The target is an anti-sigma factor antagonist from a Chloroflexota bacterium, or possibly one domain of that protein.

Target sequence: MSVRKANDAASVVDIHGEVTAAAENALMDAYTQASTAGARAIILNFGGLEYMNSSGIGLLVTLLIRVNRQKQRLLACGLSEHYRQIFELTRLNEAIGIYGTEAEALAAVG

The binder is a nanobody, with this starting sequence: QVQLVESGGGLVQVGGSLRLSCVVSGSDVRIYLMGWYRQAPGKRREMVADIIGDGSTDYAGSVKGRFTISRDNAKKTSYLQMNNVKPEDTGVYYCRLLSLEEYWGQGTQVTVSS

The two are predicted to dock like this:
């Protein structure tokens, strides 16, 4: 996973490969880096996502809890239709803003 | 206030079976994930199994094929069916709930004897 500062308010975490229980340290380190850099919005770019399981969804919820505690926003872009449907079935789409592209997510941050 | 109450732990013989239960009580809470973790003597707490709202599951490699997690949404309960237990399954089993907060149960002891 890699972290990019998109602007003063937003950082993007590029998700590559698999998001399972094994991804915990990489994901939380990326969040800490973005949060320490002053991000008020964290955008997860799933464009490089190859696979995600139930434990991976659990990591996203753990991240959401931390983001909410810090009064930040969590957004997602680049989800395949399959994973967008999973977000809907788990109702994560009600708590994580879902956008088609990174540009759209950045526009929503303002 | 949200509480998790585990039950079903105890003594079980090698090769036997045991069913753990975890009941969510106290308030109406969104359940994103229910899971089971365990801690053996001298080891760190490790994930055993989890289940999310669409019914998909994940398991630690050491229990795959032997343990099954399930949930009953009407009862706000998760179950861990432990089959063909081994001595290395001995430990304290903790229920985990991911909602808008993270919750843990008190733990229930499972002891596998020969």
């Amino acid at each position: 996973m890699s972290v990019r500062k998109a602007n003063d308010a937003a950082s993007v975490v590029d998700i590559h490969g698999e998001v399972t229980a094994a991804a915990e340290n990489a994901l939380m380190d990326a969040y800490t880096q973005a949060s320490t850099a002053g991000a008020r919005a964290i955008i997860l770019n799933f464009g490089g996502l190859e696979y995600m399981n139930s434990s991976g969804i659990g990591l996203l919820v753990t991240l959401l809890i931390r983001v909410n505690r810090q009064k930040q926003r969590l957004l997602a872009c680049g989800l395949s239709e399959h994973y967008r449907q999973i977000f809907e079935l788990t109702r994560l789409n009600e708590a994580i803003g879902i956008y088609g592209t990174e540009a759209e997510a950045l526009a929503a941050v303002g | 206030q949200v509480q998790l109450v585990e039950s079903g732990g105890g003594l079980v013989q090698v090769g036997g079976s045991l069913r753990l239960s975890c009941v969510v009580s106290g308030s109406d809470v969104r359940i994103y994930l229910m899971g089971w973790y365990r801690q053996a003597p001298g080891k760190r707490r490790e994930m055993v199994a989890d289940i999310i709202g669409d019914g998909s599951t994940d398991y630690a490699g050491s229990v795959k094929g032997r343990f099954t997690i399930s949930r009953d949404n009407a009862k706000k309960t998760s179950y861990l069916q432990m089959n063909n237990v081994k001595p290395e399954d001995t430990g304290v089993y903790y229920c985990r709930l991911l909602s808008l907060e993270e919750y843990w149960g008190q733990g229930t002891q499972v002891t596998v004897s020969s």

The site is mostly helical. One part of the target contributes Asn53, Ser54, Ser55, Ile57, Gly58, Val61, Thr62, Ile65 and Arg69, and another contributes Ile86, Leu89, Thr90, Arg91, Leu92, Glu94 and Ala95. Residues are numbered sequentially along each chain, with no antibody numbering scheme.

All structures and effects on binding here are computed estimates, and none has been measured. Each candidate carries one substitution in the binder and is compared with the baseline, the best design up to that point.

Does Tyr32Leu, which replaces a CDR1 ring resting on the target's Val61 and Leu92, undermine what the baseline does well? Yes, severely, according to the prediction. The candidate finds no reliable position on the target. Leucine is hydrophobic enough for such neighbours, but it may lack the necessary reach or polar tip.

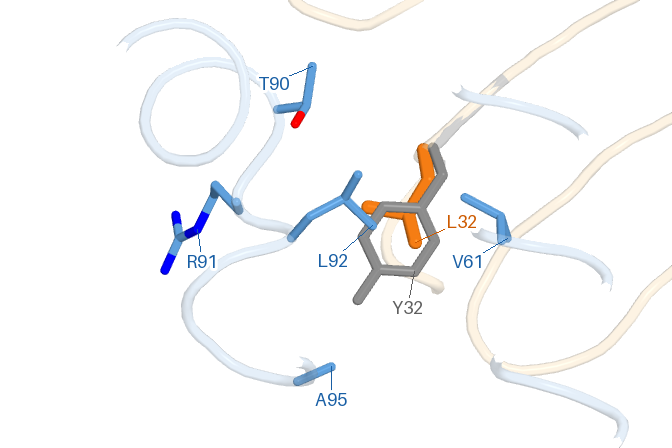
Tyr32Leu near Val61, Arg91 and Leu92, with the old side chain in gray, the new one in orange and target residues in blue. In every panel, a dashed line is a polar contact in that particular model; some don't hold up in repeat predictions, and the text doesn't count them.

Leu33 in CDR1 only grazes the target's Ser54 and Gly58. Does the binder bind better with Leu33Gln? Yes, it is predicted to, and Gln33 enters the baseline. The new amide forms a hydrogen bond to the backbone of Ser54, which probably turns a marginal hydrophobic contact into a specific polar one.

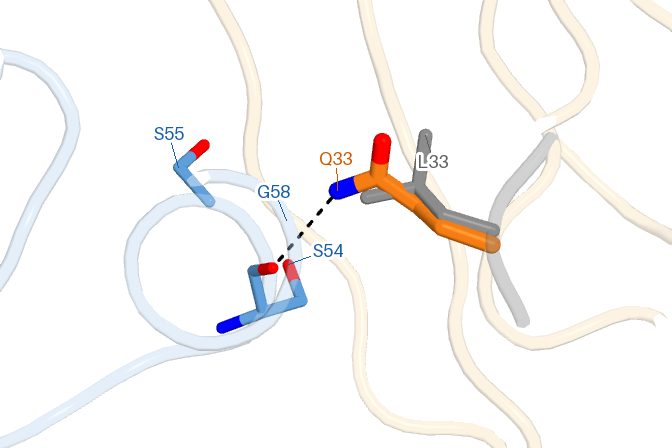
Leu33Gln with the target's Ser54, Ser55 and Gly58.

If Gln33Glu were made, changing the side chain that bonds to the target's Ser54 backbone, would binding suffer? Yes, predicted binding suffers badly, and the arrangement of the complex becomes uncertain. Glutamate has nearly the same shape but cannot donate a hydrogen bond. If the partner is a backbone carbonyl, as seems likely, it now faces a negative charge.

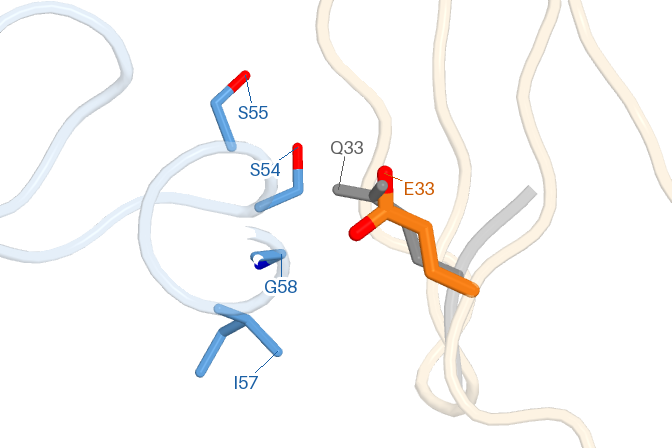
Gln33Glu beside target residues Ser54, Ser55, Ile57 and Gly58.

What does Tyr32Asp, at the ring lying against the target's Val61 and Leu92, mean for binding? A large predicted reduction, with no dependable docking. Aspartate is short, and presumably leaves the hydrophobic patch uncovered while bringing a charge that is costly to bury.

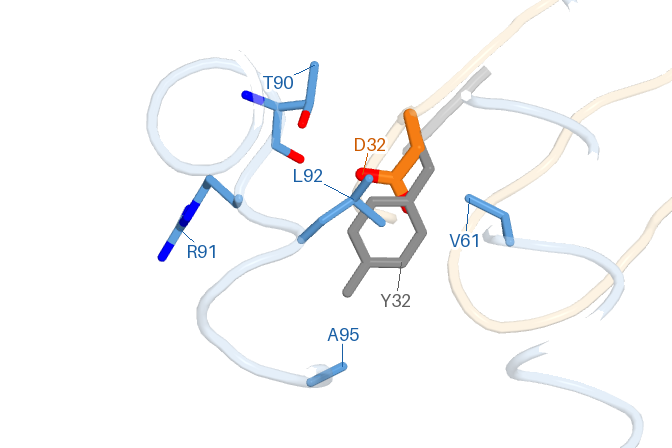
Tyr32Asp with the target's Val61, Arg91 and Leu92.

Ile52 in CDR2 nestles against the target's Ser54, Ile57 and Thr90. Is Ile52Thr tolerated without loss of affinity? No, computed affinity falls steeply, and the binder cannot be placed with confidence. Threonine keeps the branched shape but is smaller and more polar, suggesting that this spot between the two parts of the site needs hydrophobic bulk.

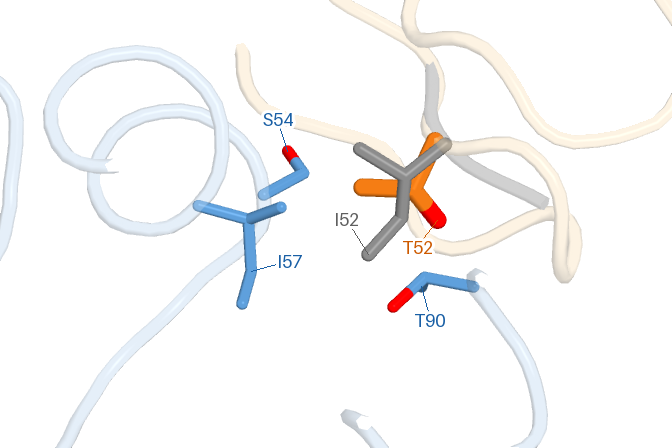
Ile52Thr laid onto the earlier design's pose, with the target's Ser54, Ile57 and Thr90.

Would the binder bind better or worse after Tyr32Phe, which removes just the hydroxyl from the ring on the target's Val61 and Leu92? Much worse, the prediction says, and no convincing complex emerges. An aromatic ring alone is evidently insufficient. The polar tip seems to matter, although the modelled tyrosine shows no hydrogen bond to the target that would explain why.

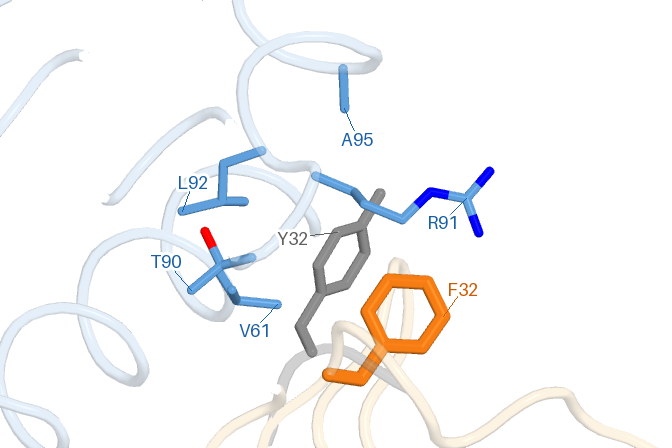
Tyr32Phe superimposed on the earlier design's pose, near the target's Val61, Arg91 and Leu92.

Does Ser56Ile, at a CDR2 residue that just brushes the target's Ser54, undermine the baseline? Yes, predicted binding is weaker. Isoleucine gains contact with Ser54 and Ile86, but the binder's Arg30 stops packing against target Arg91, and its Asp54 loses target Leu89. The added bulk may shift the binder enough to cost more than it brings.

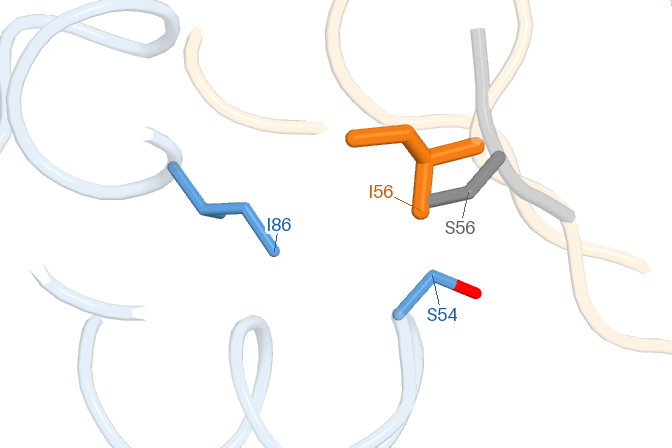
Ser56Ile with the target's Ser54 and Ile86.

Gly53 in CDR2 makes only glancing contact with the target's Leu89 and Thr90. Does the binder bind better with Gly53Ala? Yes, modelled binding improves, and Ala53 joins Gln33 in the baseline. Alanine settles against Thr90. Its methyl group probably fills a small gap, and it may also make the loop less flexible.

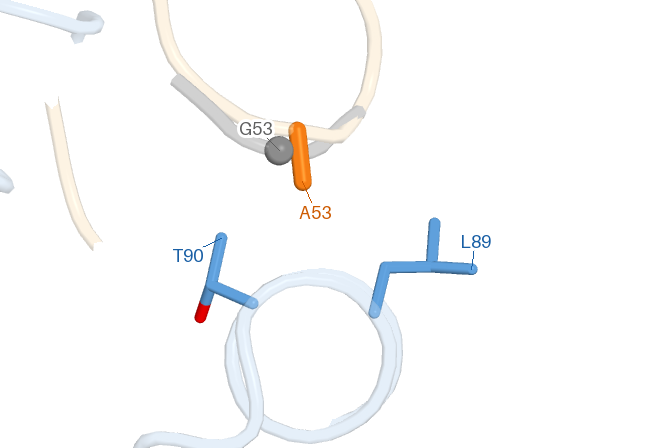
Gly53Ala next to the target's Leu89 and Thr90.

Leu98 in CDR3 lies on the target's Gly58 and Val61. If Leu98Pro were made, would binding suffer? Yes, a heavy loss is predicted, with no settled binding mode. A glycine in a helix leaves a hollow that leucine can reach into. Proline likely falls short of it and may distort the base of CDR3.

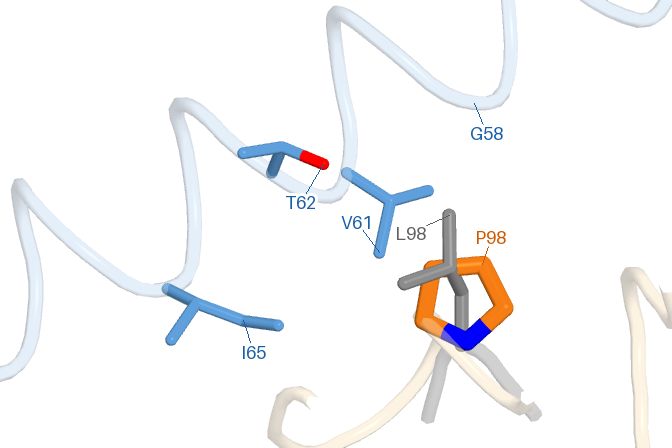
Leu98Pro laid onto the earlier design's pose, with the target's Gly58, Val61, Thr62 and Ile65.

What is the consequence of Ser56Ala, at the serine that skims the target's Ser54? Predicted binding is essentially unaltered, so the baseline keeps serine. Alanine makes the same faint contact. Taken with the isoleucine result, this suggests that small size matters here and the hydroxyl is dispensable.

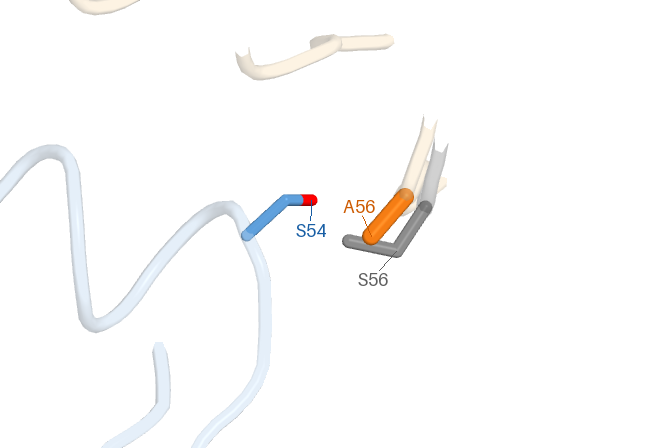
Ser56Ala near the target's Ser54.

Asp28 in CDR1 has no lasting contact with the target. Is Asp28Gly tolerated without loss of affinity? Yes, and predicted affinity even improves, so Gly28 is carried forward with Gln33 and Ala53. Glycine makes no steady contact either, which leaves the gain unexplained by the interface. Removing a charge or letting CDR1 bend more freely might contribute.

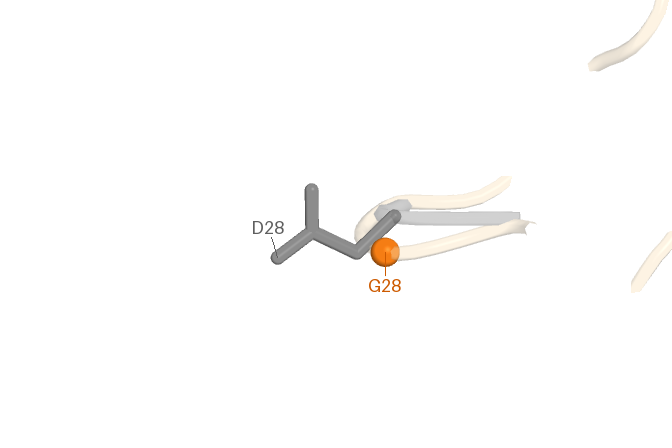
Asp28Gly, with no target residue close enough to be drawn.

Arg30 in CDR1 forms a salt bridge with the target's Glu94 and leans on the like-charged Arg91. Would the binder bind better or worse after Arg30Gln? Neither, as binding is expected to be similar, and Arg30 stays. Glutamine still rests on Arg91 and hydrogen bonds to it and to the Thr90 backbone. These bonds, with relief from charge repulsion, plausibly offset the lost salt bridge.

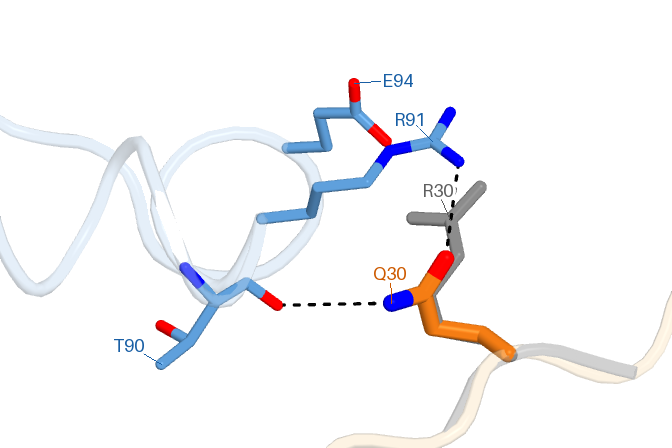
Arg30Gln with the target's Thr90, Arg91 and Glu94.

Does Ser99Tyr, at a CDR3 position in light contact with the target's Val61 and Ile65, undermine the baseline? Yes, by a wide predicted margin. The ring contacts those residues no more firmly, while the binder's Ala53 loses its packing on target Thr90. The bulk may disturb how the binder sits, though the contacts hardly account for so large a drop.

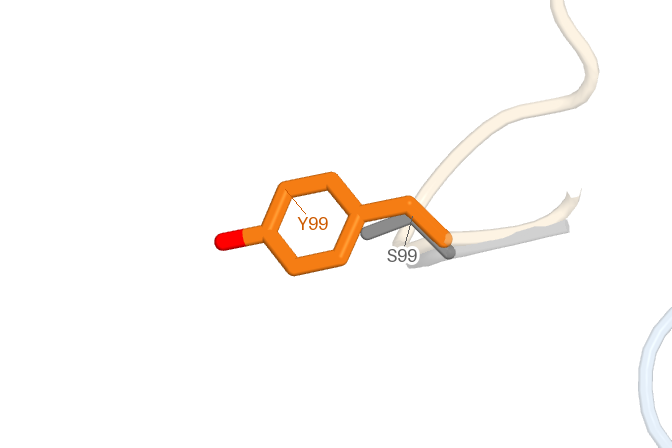
Ser99Tyr, with no target residue near enough to appear.

Thr57 in CDR2 hydrogen bonds through its backbone to the target's Ser54. Does the binder bind better with Thr57Ile? No, it is predicted to bind far worse. The hydrogen bond disappears, leaving only slight contact with Ser54. Isoleucine has the same backbone atoms, so the threonine side chain probably helps hold them in position.

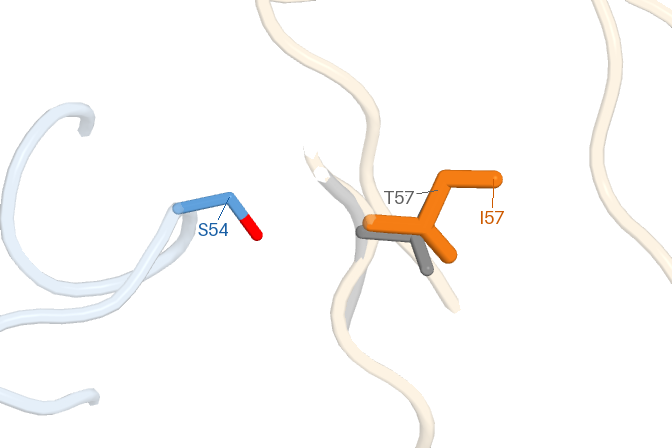
Thr57Ile beside the target's Ser54.

If Tyr32Arg replaced the ring covering the target's Val61 and Leu92, would binding suffer? No, computed binding holds steady, and the baseline retains tyrosine. Arginine packs against Val61 and hydrogen bonds to the Arg91 backbone. Meanwhile the binder's Ala53 shifts from target Thr90 to Leu89, and its Asp54 from Leu89 to Ile86. Tyrosine and arginine share a long body ending in a hydrogen bond donor, a combination that leucine, aspartate and phenylalanine lack and that may be what this position needs.

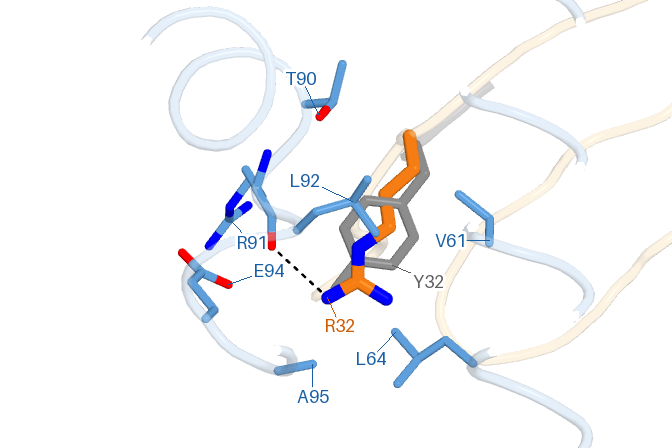
Tyr32Arg among target residues including Val61, Thr90, Arg91 and Leu92.

What does Leu100Ile do to binding, at a CDR3 residue that scarcely reaches the target's Ile65? Little or nothing in the prediction, and leucine is kept. Isoleucine meets Ile65 just as lightly, so the side chain's branching probably matters little at this edge of the interface.

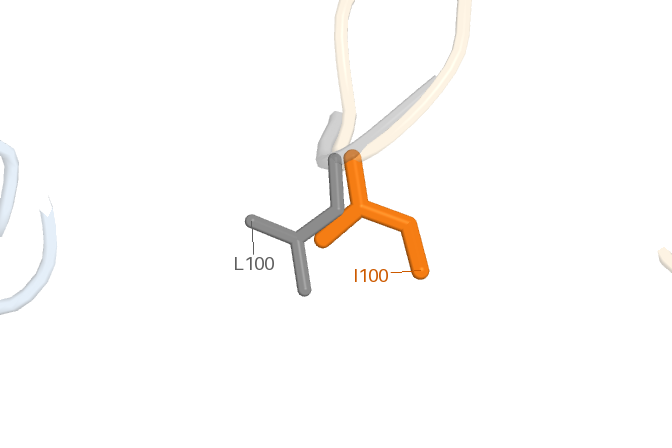
Leu100Ile, with no target residue within drawing range.

Now that the baseline includes Ala53 and Gly28, is Tyr32Asp tolerated at the ring on the target's Val61 and Leu92? No, predicted affinity again drops sharply, and the binder's placement is unreliable. Gains elsewhere apparently cannot make up for a short, acidic side chain facing this hydrophobic patch.

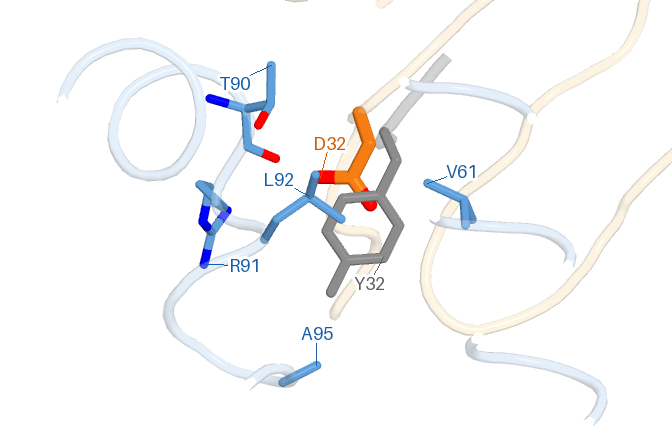
Tyr32Asp in the later baseline, near the target's Val61, Arg91 and Leu92.

Would the binder bind better or worse after Leu100Met, at the leucine on the fringe of the target's Ile65? Neither, with modelled binding about the same and the baseline unchanged. Methionine brushes Asn68 as well as Ile65, but both contacts seem too slight to matter.

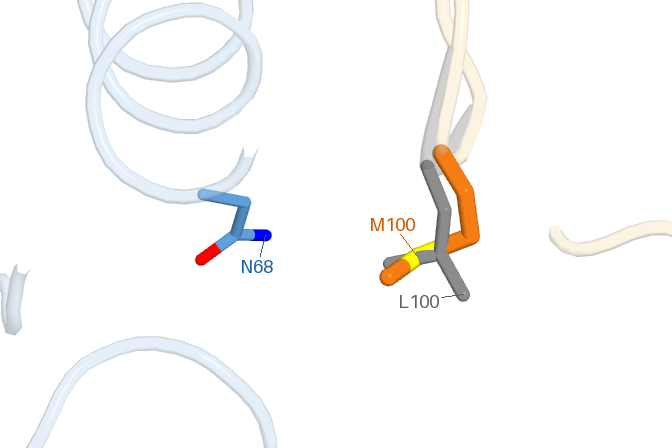
Leu100Met near the target's Asn68.

Does Leu98Val, shortening the side chain that sits on the target's Gly58 and Val61, undermine the baseline? Yes, predicted binding is far poorer, and no trustworthy pose is found. Valine is hydrophobic but branches close to the backbone. Like proline, it probably cannot extend to the helix as leucine does.

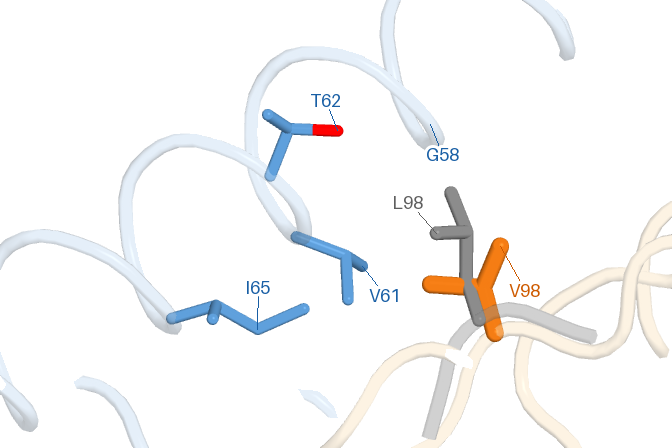
Leu98Val with the target's Gly58, Val61, Thr62 and Ile65.

The best design overall combines Asp28Gly, Leu33Gln and Gly53Ala. It is predicted to bind far better than the starting nanobody, with a confidently modelled interface.

Final sequence: QVQLVESGGGLVQVGGSLRLSCVVSGSGVRIYQMGWYRQAPGKRREMVADIIADGSTDYAGSVKGRFTISRDNAKKTSYLQMNNVKPEDTGVYYCRLLSLEEYWGQGTQVTVSS

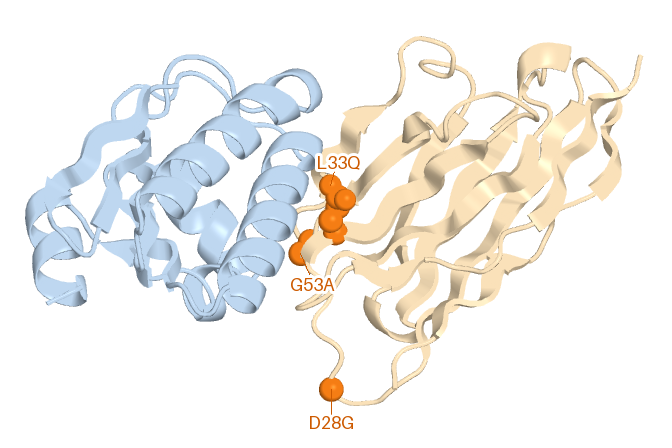
The whole final complex, with the target in pale blue, the binder in pale orange and the side chains that differ from the start as orange spheres.

What, then, does this target want from a binder? The predictions favor a polar network around its Ser54, flanked by closely fitted hydrophobic contacts. On the binder, that means a neutral hydrogen bond donor such as glutamine at 33, and Thr57 with its backbone bond intact. The binder's Asp50 and Asp58 also hydrogen bond to target Ser54 and Ser55, and its Glu101 pairs with target Arg69, although no substitution tests these three.

For packing, the predictions favor the binder's Ile52 against target Ile57 and Thr90, Ala53 against Thr90, and Leu98 over Gly58 and Val61. Binder position 32 does best with a long side chain ending in a donor, either tyrosine or arginine. Glycine is preferred to aspartate at 28 for unclear reasons, while 30 accepts arginine or glutamine and 100 accepts leucine, isoleucine or methionine.

The predictions argue against acidic residues at binder positions 32 and 33, a purely hydrophobic residue at 32, shorter side chains at 52 and 98, isoleucine at 57, and added bulk at 56 and 99. Even changes as modest as tyrosine to phenylalanine or leucine to valine can undo the modelled interface.